A binder for this site on the SseB protein N-terminal domain-containing protein, from bacteria, had to satisfy a surface on which acidic, basic and nonpolar side chains lay close together. Its strands presented phenylalanines in alternation with arginines, while nearby loops and helices added several glutamates. Burying such a surface means covering the nonpolar groups while finding partners for charges that lose their water.

The target sequence was: MDVMEVAQVLANAHRAEDPATTAVYLASDPRGSEVRLVEVSASVESTGEVLPFRFRSSPEKGVPLESVVVLLSEDEWRRVQAGELHLPDGWGSPEALRPVV

The starting antibody Fv was: VH: DVQLQESGPSLVKPSQTLSLTCSVTGDDIALFSWSWIRKFPGNRLEYMGYVDSDGNTVYNPSLKSRISITRDTSKNQYYLDLNSVTTEDTATYYCANTDLEYWGQGTLVTVSA VL: DIVLTQSPATLSVTPGNSVSLSCRASQSIKNLLHWYQQKSHESPRLLIKFAKNLESGIPSRFSGSGSGTDFTLSINSVETEDFGMYFCQQSAGNLTTFGGGTKLEIK

Co-folded model of the target and the binder:
Amino acid sequence: MDVMEVAQVLANAHRAEDPATTAVYLASDPRGSEVRLVEVSASVESTGEVLPFRFRSSPEKGVPLESVVVLLSEDEWRRVQAGELHLPDGWGSPEALRPVV
Amino acid sequence: DVQLQESGPSLVKPSQTLSLTCSVTGDDIALFSWSWIRKFPGNRLEYMGYVDSDGNTVYNPSLKSRISITRDTSKNQYYLDLNSVTTEDTATYYCANTDLEYWGQGTLVTVSA
Amino acid sequence: DIVLTQSPATLSVTPGNSVSLSCRASQSIKNLLHWYQQKSHESPRLLIKFAKNLESGIPSRFSGSGSGTDFTLSINSVETEDFGMYFCQQSAGNLTTFGGGTKLEIK
Repeated sequence: MDVMEVAQVLANAHRAEDPATTAVYLASDPRGSEVRLVEVSASVESTGEVLPFRFRSSPEKGVPLESVVVLLSEDEWRRVQAGELHLPDGWGSPEALRPVV
Repeated sequence: DVQLQESGPSLVKPSQTLSLTCSVTGDDIALFSWSWIRKFPGNRLEYMGYVDSDGNTVYNPSLKSRISITRDTSKNQYYLDLNSVTTEDTATYYCANTDLEYWGQGTLVTVSA
Repeated sequence: DIVLTQSPATLSVTPGNSVSLSCRASQSIKNLLHWYQQKSHESPRLLIKFAKNLESGIPSRFSGSGSGTDFTLSINSVETEDFGMYFCQQSAGNLTTFGGGTKLEIK
């Protein structure tokens, strides 16, 4: 399964868990070992911290899937785009993120 | 569905290495991250660490000099080695997936002379 | 380290009554707080993910609320099978931590 197709399945599962999700982006993984997602939610409070977590989805058809997710408020997302807050090392620049959905 | 089962000795002597196996069914362990957790007498839970789909590990800093988590993807198993144990390592040990949705049944390991 | 403080340590309740269990985080963890039940001689069982989302197969008398630093697990009309330990767990960052637990026991 293509990494963007995997990202789409995981993004749909994230939106089911949080309907206030406004954007999901696929981040870079130079080692190719995990699916990295940046999730932006209107309902999430701003903390000023970028804290990744793991998320597992079991799609109706196919193999269960896992991602590492950075959950951001809309304000934190603006700070990342402005270079005031940084994604984890190795996740790439905000300009290199690929939109999902 | 994913099932996990711990196996290994129930009694280990001080200064020895505690070695446990987690057998996984329902998932290919090569595709996911897998964890070890322990529960001490008195009901305190401690997350010990995980191994990721690339075989890289992240360990609890309190254990980093003594802990090793490894896997054998051909057997669909992953392992805990905890070196130089003391009686303070007496606990029930659990394997689990890293988002802690699926847990093994737990195995009590007593460290005693 | 993100410290989770659960209170009370023990909660005695007569079946049929409702209870609330508290978990407080040492810093904001957004909604990345999850609740587990552990009965004697069993492994932990996931009840609620992301503060509020009830897991499949968990009775609707369980609910979760809160975000940021203050979280609550509520059990409406406690049943005899609900007695046991309850733990909160945070998934913010690479290293998970657990609360100290609340023991729910029969009054």

No design was made or assayed; all structures and binding outcomes were computed. Binder residues are marked HC (heavy chain) or LC (light chain), and unmarked residues belong to the target. Numbering runs sequentially along each chain, without an antibody numbering scheme. Each round was built on, and compared with, the best design so far.

In round 1, swapping F to W at LC position 50 was predicted to leave a much weaker binder. In CDR-L2, the phenylalanine had rested against E17, F53 and F55, whereas the tryptophan variant could not be placed reliably on the target. The larger indole may not have fitted the space that the phenyl ring occupied.

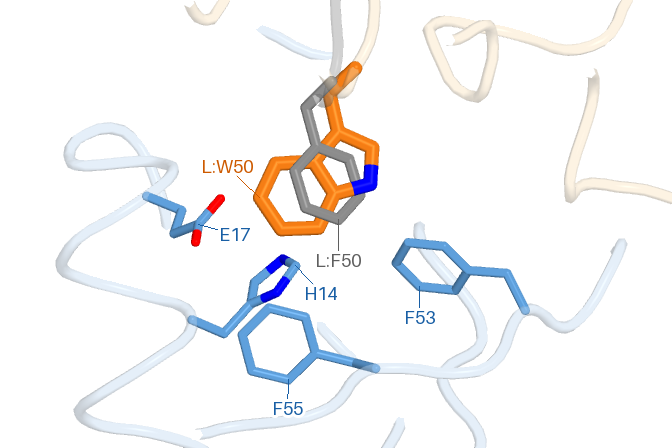
The F to W swap at LC position 50 is shown with H14, E17, F53 and F55, with the old side chain gray, the new one orange and target residues blue. The close-ups each come from a single predicted structure, whose polar contacts are dashed; a bond that most other predictions lack is treated as absent in the text.

Round 2 changed S to Q at HC position 33, S to Y at LC position 28 and F to V at LC position 50. Severe impairment of binding was predicted. HC S33 had hydrogen-bonded to R54 and E66, LC S28 had hydrogen-bonded to E45 and lain against T47, and LC F50 had covered the target's phenylalanines. No dependable complex emerged, and the loss could not be assigned to any one swap.

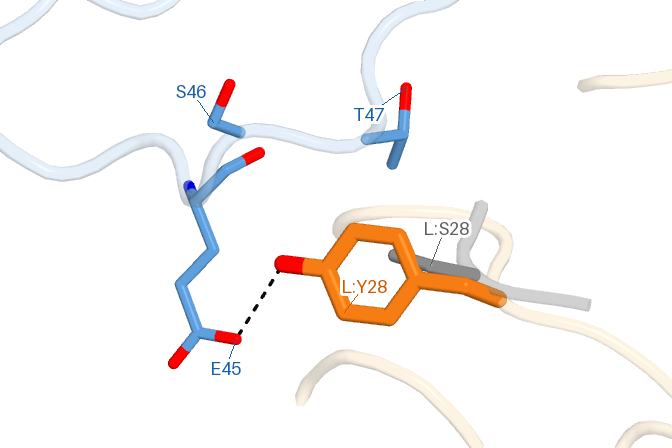
The S to Y swap at LC position 28 is shown with E45, S46 and T47.

Given F to Y at HC position 32 in round 3, binding was expected to diminish. Both rings lay against P64, L65 and E66 from CDR-H1, but in the variant HC D54 lost contact with S33 and LC A92 with L51. The added hydroxyl may have shifted the Fv, although the ring's own contacts did not explain the decline.

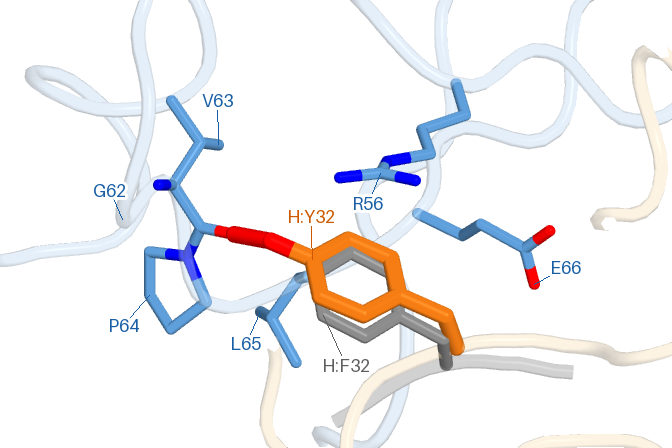
The F to Y swap at HC position 32 is shown with R56, P64, L65 and E66.

Swapping D to S at HC position 27 in round 4 left a far weaker predicted binder. The CDR-H1 aspartate had formed a salt bridge with R56, and without it the binding mode became uncertain. A short, neutral serine cannot balance an arginine's charge, which suggested that this ion pair helped anchor the heavy chain.

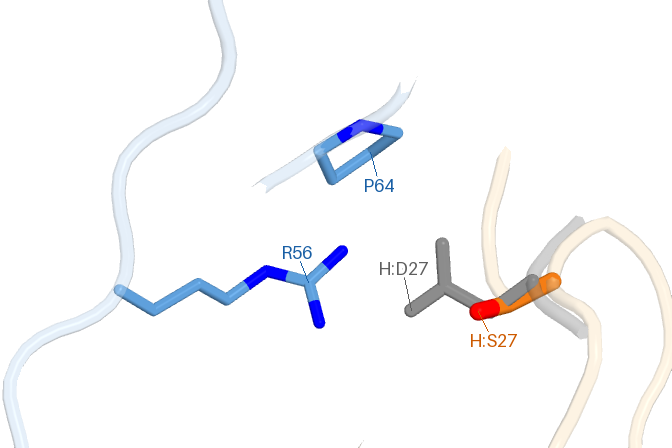
The D to S swap at HC position 27 is shown with R56 and P64, with the variant overlaid on the earlier design's pose.

Round 5 combined F to W at HC position 32, S to A at HC position 33 and Y to P at HC position 102. A large impairment followed in the predictions, with no credible placement on the target. Together the swaps enlarged the ring beside P64, removed a hydroxyl from beside R54 and E66, and took away the tyrosine that had lain against R56. Their separate effects were unresolved.

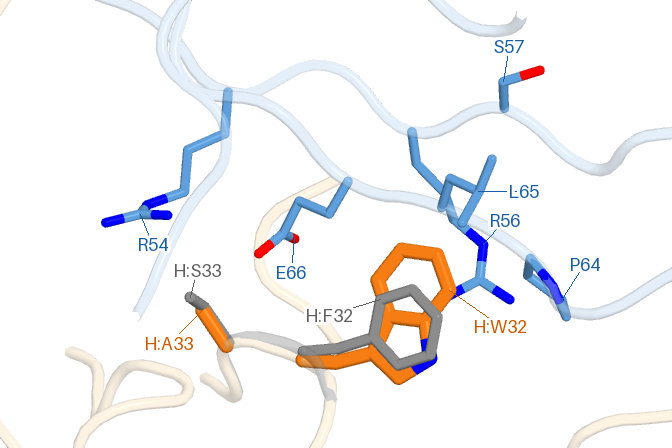
The swaps F to W at HC position 32 and S to A at HC position 33 are shown with R54, R56, P64, L65 and E66, with the variant overlaid on the earlier design's pose.

With L to V at LC position 32 in round 6, the expected binding was diminished. Like the leucine, the CDR-L1 valine touched F53, and HC D99 gained a contact with R56, so the contacts offered no clear cause. The shorter, beta-branched side chain may have covered the aromatic ring less well.

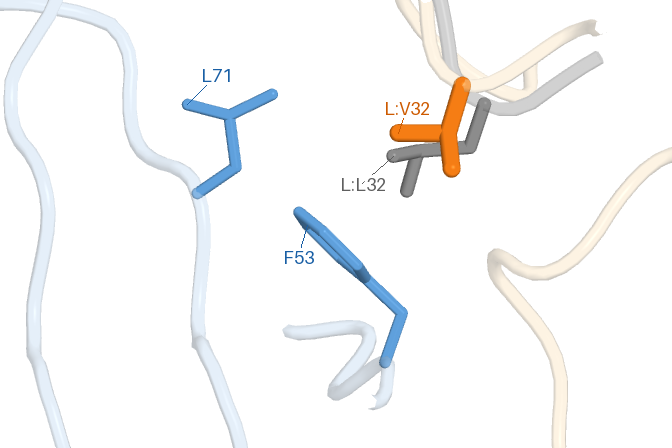
The L to V swap at LC position 32 is shown with F53 and L71.

In round 7, swapping K to Q at LC position 49 gave about equally good predicted binding. This framework lysine had only grazed F55, and the glutamine made no lasting contact. Elsewhere, HC F32 reached R56 and HC T98 reached F55 and E66, while HC S33 lost its hydrogen bond to R54 and both HC S53 and HC D54 disengaged from S33. These shifts apparently offset one another, and the swap was not kept.

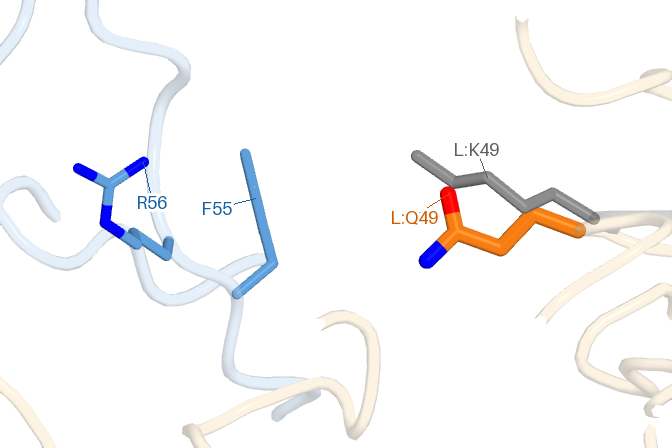
The K to Q swap at LC position 49 is shown with F55 and R56.

Round 8 introduced D to Y at HC position 27, F to W at HC position 32 and L to I at LC position 32. Binding was predicted to be heavily impaired, and no trustworthy structure of the complex was obtained. The acidic partner of R56 was gone, as in round 4, but the altered side chains facing P64 and F53 could also have contributed.

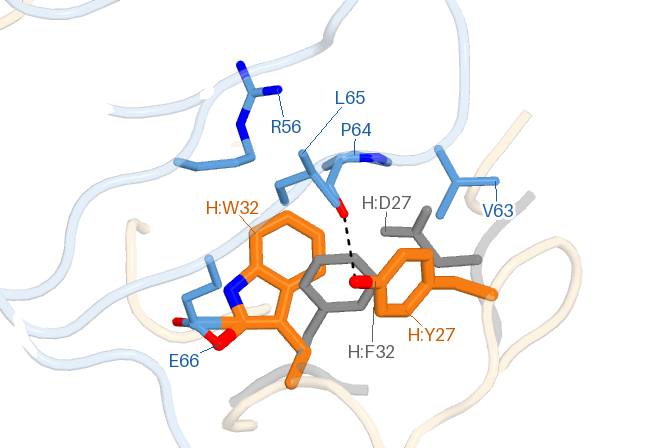
The swaps D to Y at HC position 27 and F to W at HC position 32 are shown with R56, P64, L65 and E66.

Given N to D at HC position 56 in round 9, binding was expected to improve. The CDR-H2 asparagine had scarcely met R31, whereas the similarly sized aspartate formed a salt bridge with it, the likely source of the gain. HC D52 also paired with R54, and LC N94 settled against L51. Against this, HC D54 left S33 and lay near the like-charged E34, HC S33 lost its hydrogen bond to R54, and LC A92 loosened from L51. This variant became the best design so far.

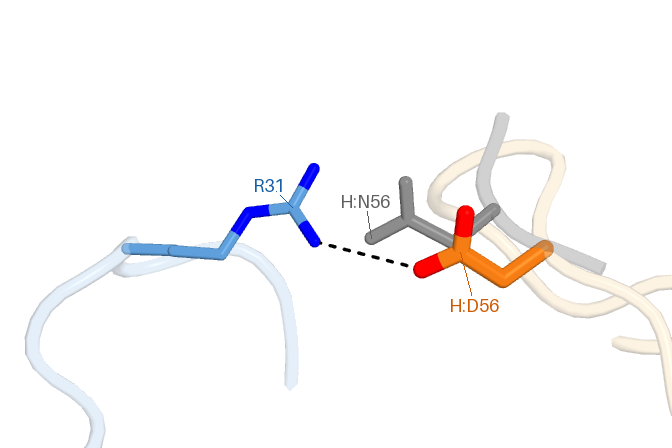
The N to D swap at HC position 56 is shown with R31.

Swapping D to N at HC position 52 in round 10 was predicted to leave a weaker binder. The salt bridge to R54 gave way to a glancing contact, while LC L32 lost L71 and LC N94 lost L51. HC D54 no longer sat close to E34, but that relief apparently did not compensate. As in round 9, a carboxylate seemed to serve better than an amide opposite arginine.

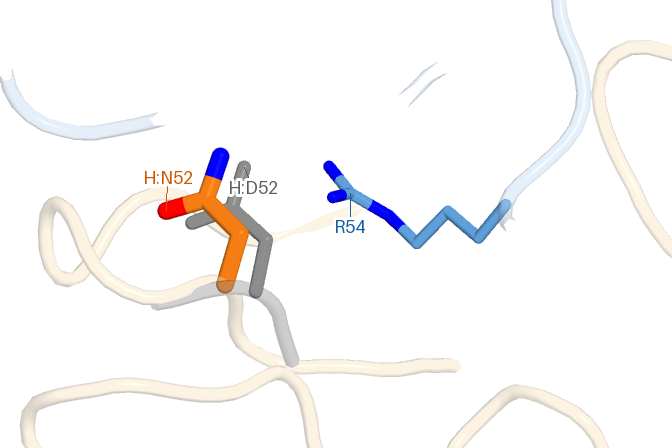
The D to N swap at HC position 52 is shown with R54.

Round 11 changed only S to Y at LC position 28, and a steep loss of binding was predicted. The CDR-L1 serine had hydrogen-bonded to E45; with tyrosine, the Fv found no well-defined position. Tyrosine carries its hydroxyl much farther from the backbone, and its ring probably crowded this target loop. The same swap might therefore have sufficed to cause the loss in round 2.

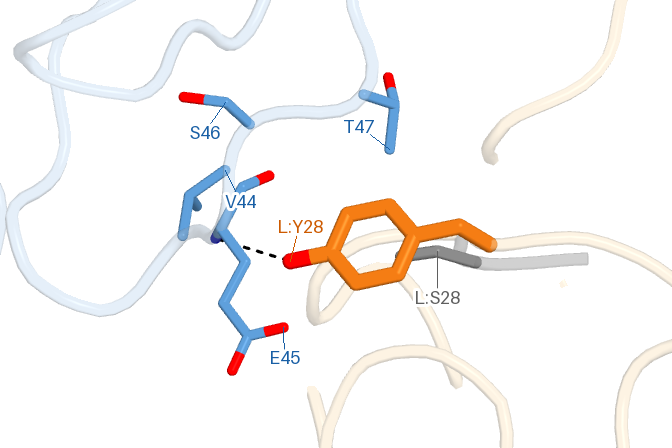
The S to Y swap at LC position 28 is shown with V44, E45, S46 and T47.

With F to P at LC position 50 in round 12, expected binding fell. Proline kept the contact with F53 but lost E17 and F55. LC H34 and LC S91 moved against F53 and HC D99 against F55, while HC S33 and HC D52 lost their hold on R54. Together with round 1, this suggested a space matched to phenylalanine, too wide for proline to span and too tight for tryptophan.

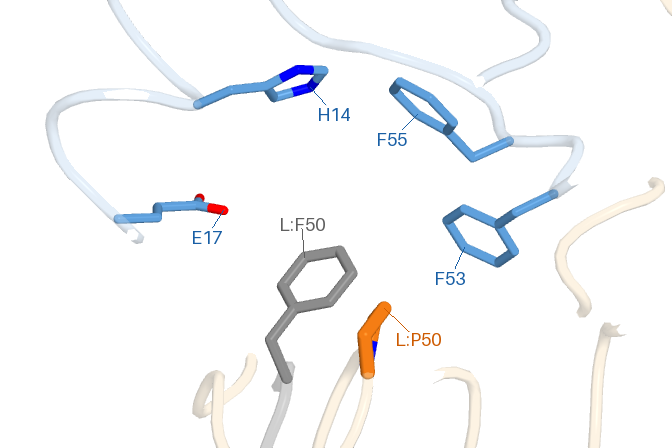
The F to P swap at LC position 50 is shown with H14, E17, F53 and F55.

In round 13, swapping T to G at HC position 98, A to G at LC position 92 and N to Q at LC position 94 gave a stronger predicted binder. In CDR-H3, the threonine had packed against R54, whereas glycine only skimmed R54 and E66. In CDR-L3, the contact with L51 stayed marginal at position 92 and became marginal at position 94. HC Y50, however, regained its packing against R54. Trimming side chains may have let the loops settle differently, but no single swap could be credited. All three were carried into the best design so far.

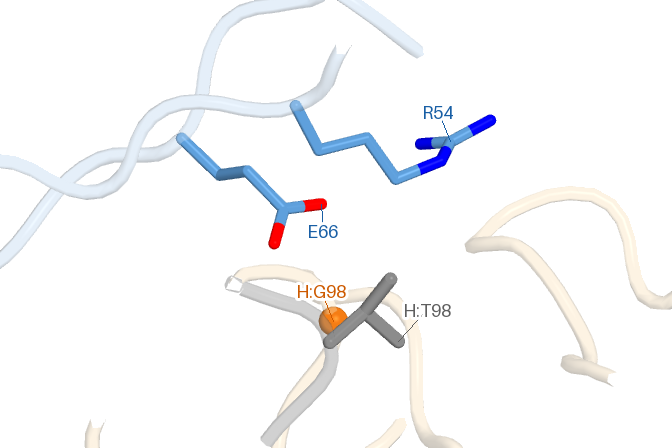
The T to G swap at HC position 98 is shown with R54 and E66.

Round 14 reverted G to A at LC position 92, and the predicted consequence was a large impairment. Both residues merely brushed L51, but HC Y50 lost its contact with R54. Direct contacts did not explain so large an effect from a methyl group, and glycine may have permitted a loop conformation that alanine disfavored. Since earlier designs had tolerated alanine, the need for glycine may have depended on the other swaps of round 13.

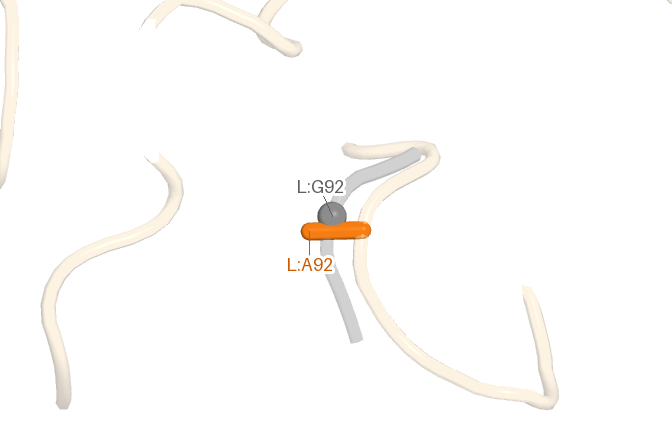
The G to A swap at LC position 92 is shown with no target residue near enough to be drawn.

Given F to S at HC position 32, F to M at LC position 50 and G to L at LC position 93 in round 15, binding was expected to be greatly diminished. The rings that had covered the P64 and F53 patches were both removed, and bulk was added where glycine had hardly touched L51. The complex could not be modelled with confidence, and the individual contributions remained unknown.

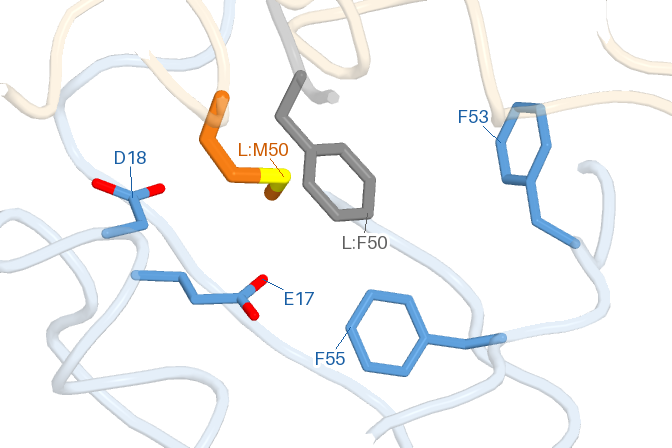
The F to M swap at LC position 50 is shown with E17, D18, F53 and F55.

The best design overall was that of round 13, with the sequence: VH: DVQLQESGPSLVKPSQTLSLTCSVTGDDIALFSWSWIRKFPGNRLEYMGYVDSDGDTVYNPSLKSRISITRDTSKNQYYLDLNSVTTEDTATYYCANGDLEYWGQGTLVTVSA VL: DIVLTQSPATLSVTPGNSVSLSCRASQSIKNLLHWYQQKSHESPRLLIKFAKNLESGIPSRFSGSGSGTDFTLSINSVETEDFGMYFCQQSGGQLTTFGGGTKLEIK

It carried N to D at HC position 56, T to G at HC position 98, A to G at LC position 92 and N to Q at LC position 94. It was predicted to bind far better than the starting Fv, although its modelled interface was only moderately certain.

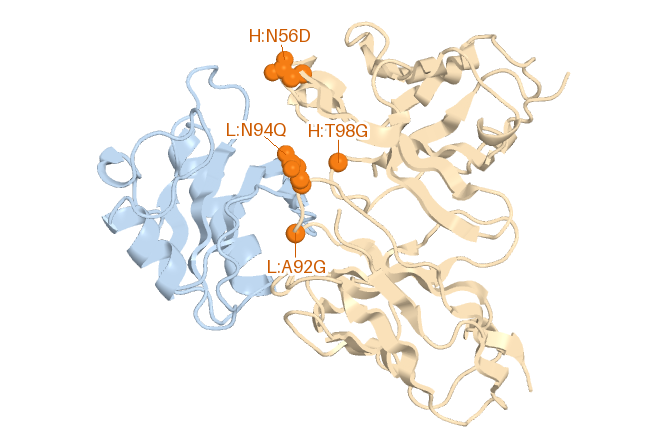
The whole final complex is shown with the target pale blue, the binder pale orange and the side chains that differ from the start as orange spheres.

The predictions favored a heavy chain that met the target's arginines with aspartates: HC D27 for R56, HC D56 for R31, and HC D52 near R54, although that last salt bridge was absent from the final model. They favored phenylalanine at LC position 50 over E17, F53 and F55, phenylalanine at HC position 32 against P64, L65 and E66, and leucine at LC position 32 beside F53. Small residues were preferred at LC position 28, where serine bonded to E45, and at LC position 92, where the final design depended on glycine. Never varied alone, but also part of the modelled interface, were HC S33 bonding to E66, HC Y50 and HC Y102 lying against R54 and R56, LC K30 pairing with E76, and LC N53 bonding to E17. The predictions argued against neutralizing those aspartates, enlarging or replacing either phenylalanine, shortening the leucine, or adding bulk at LC positions 28 and 92.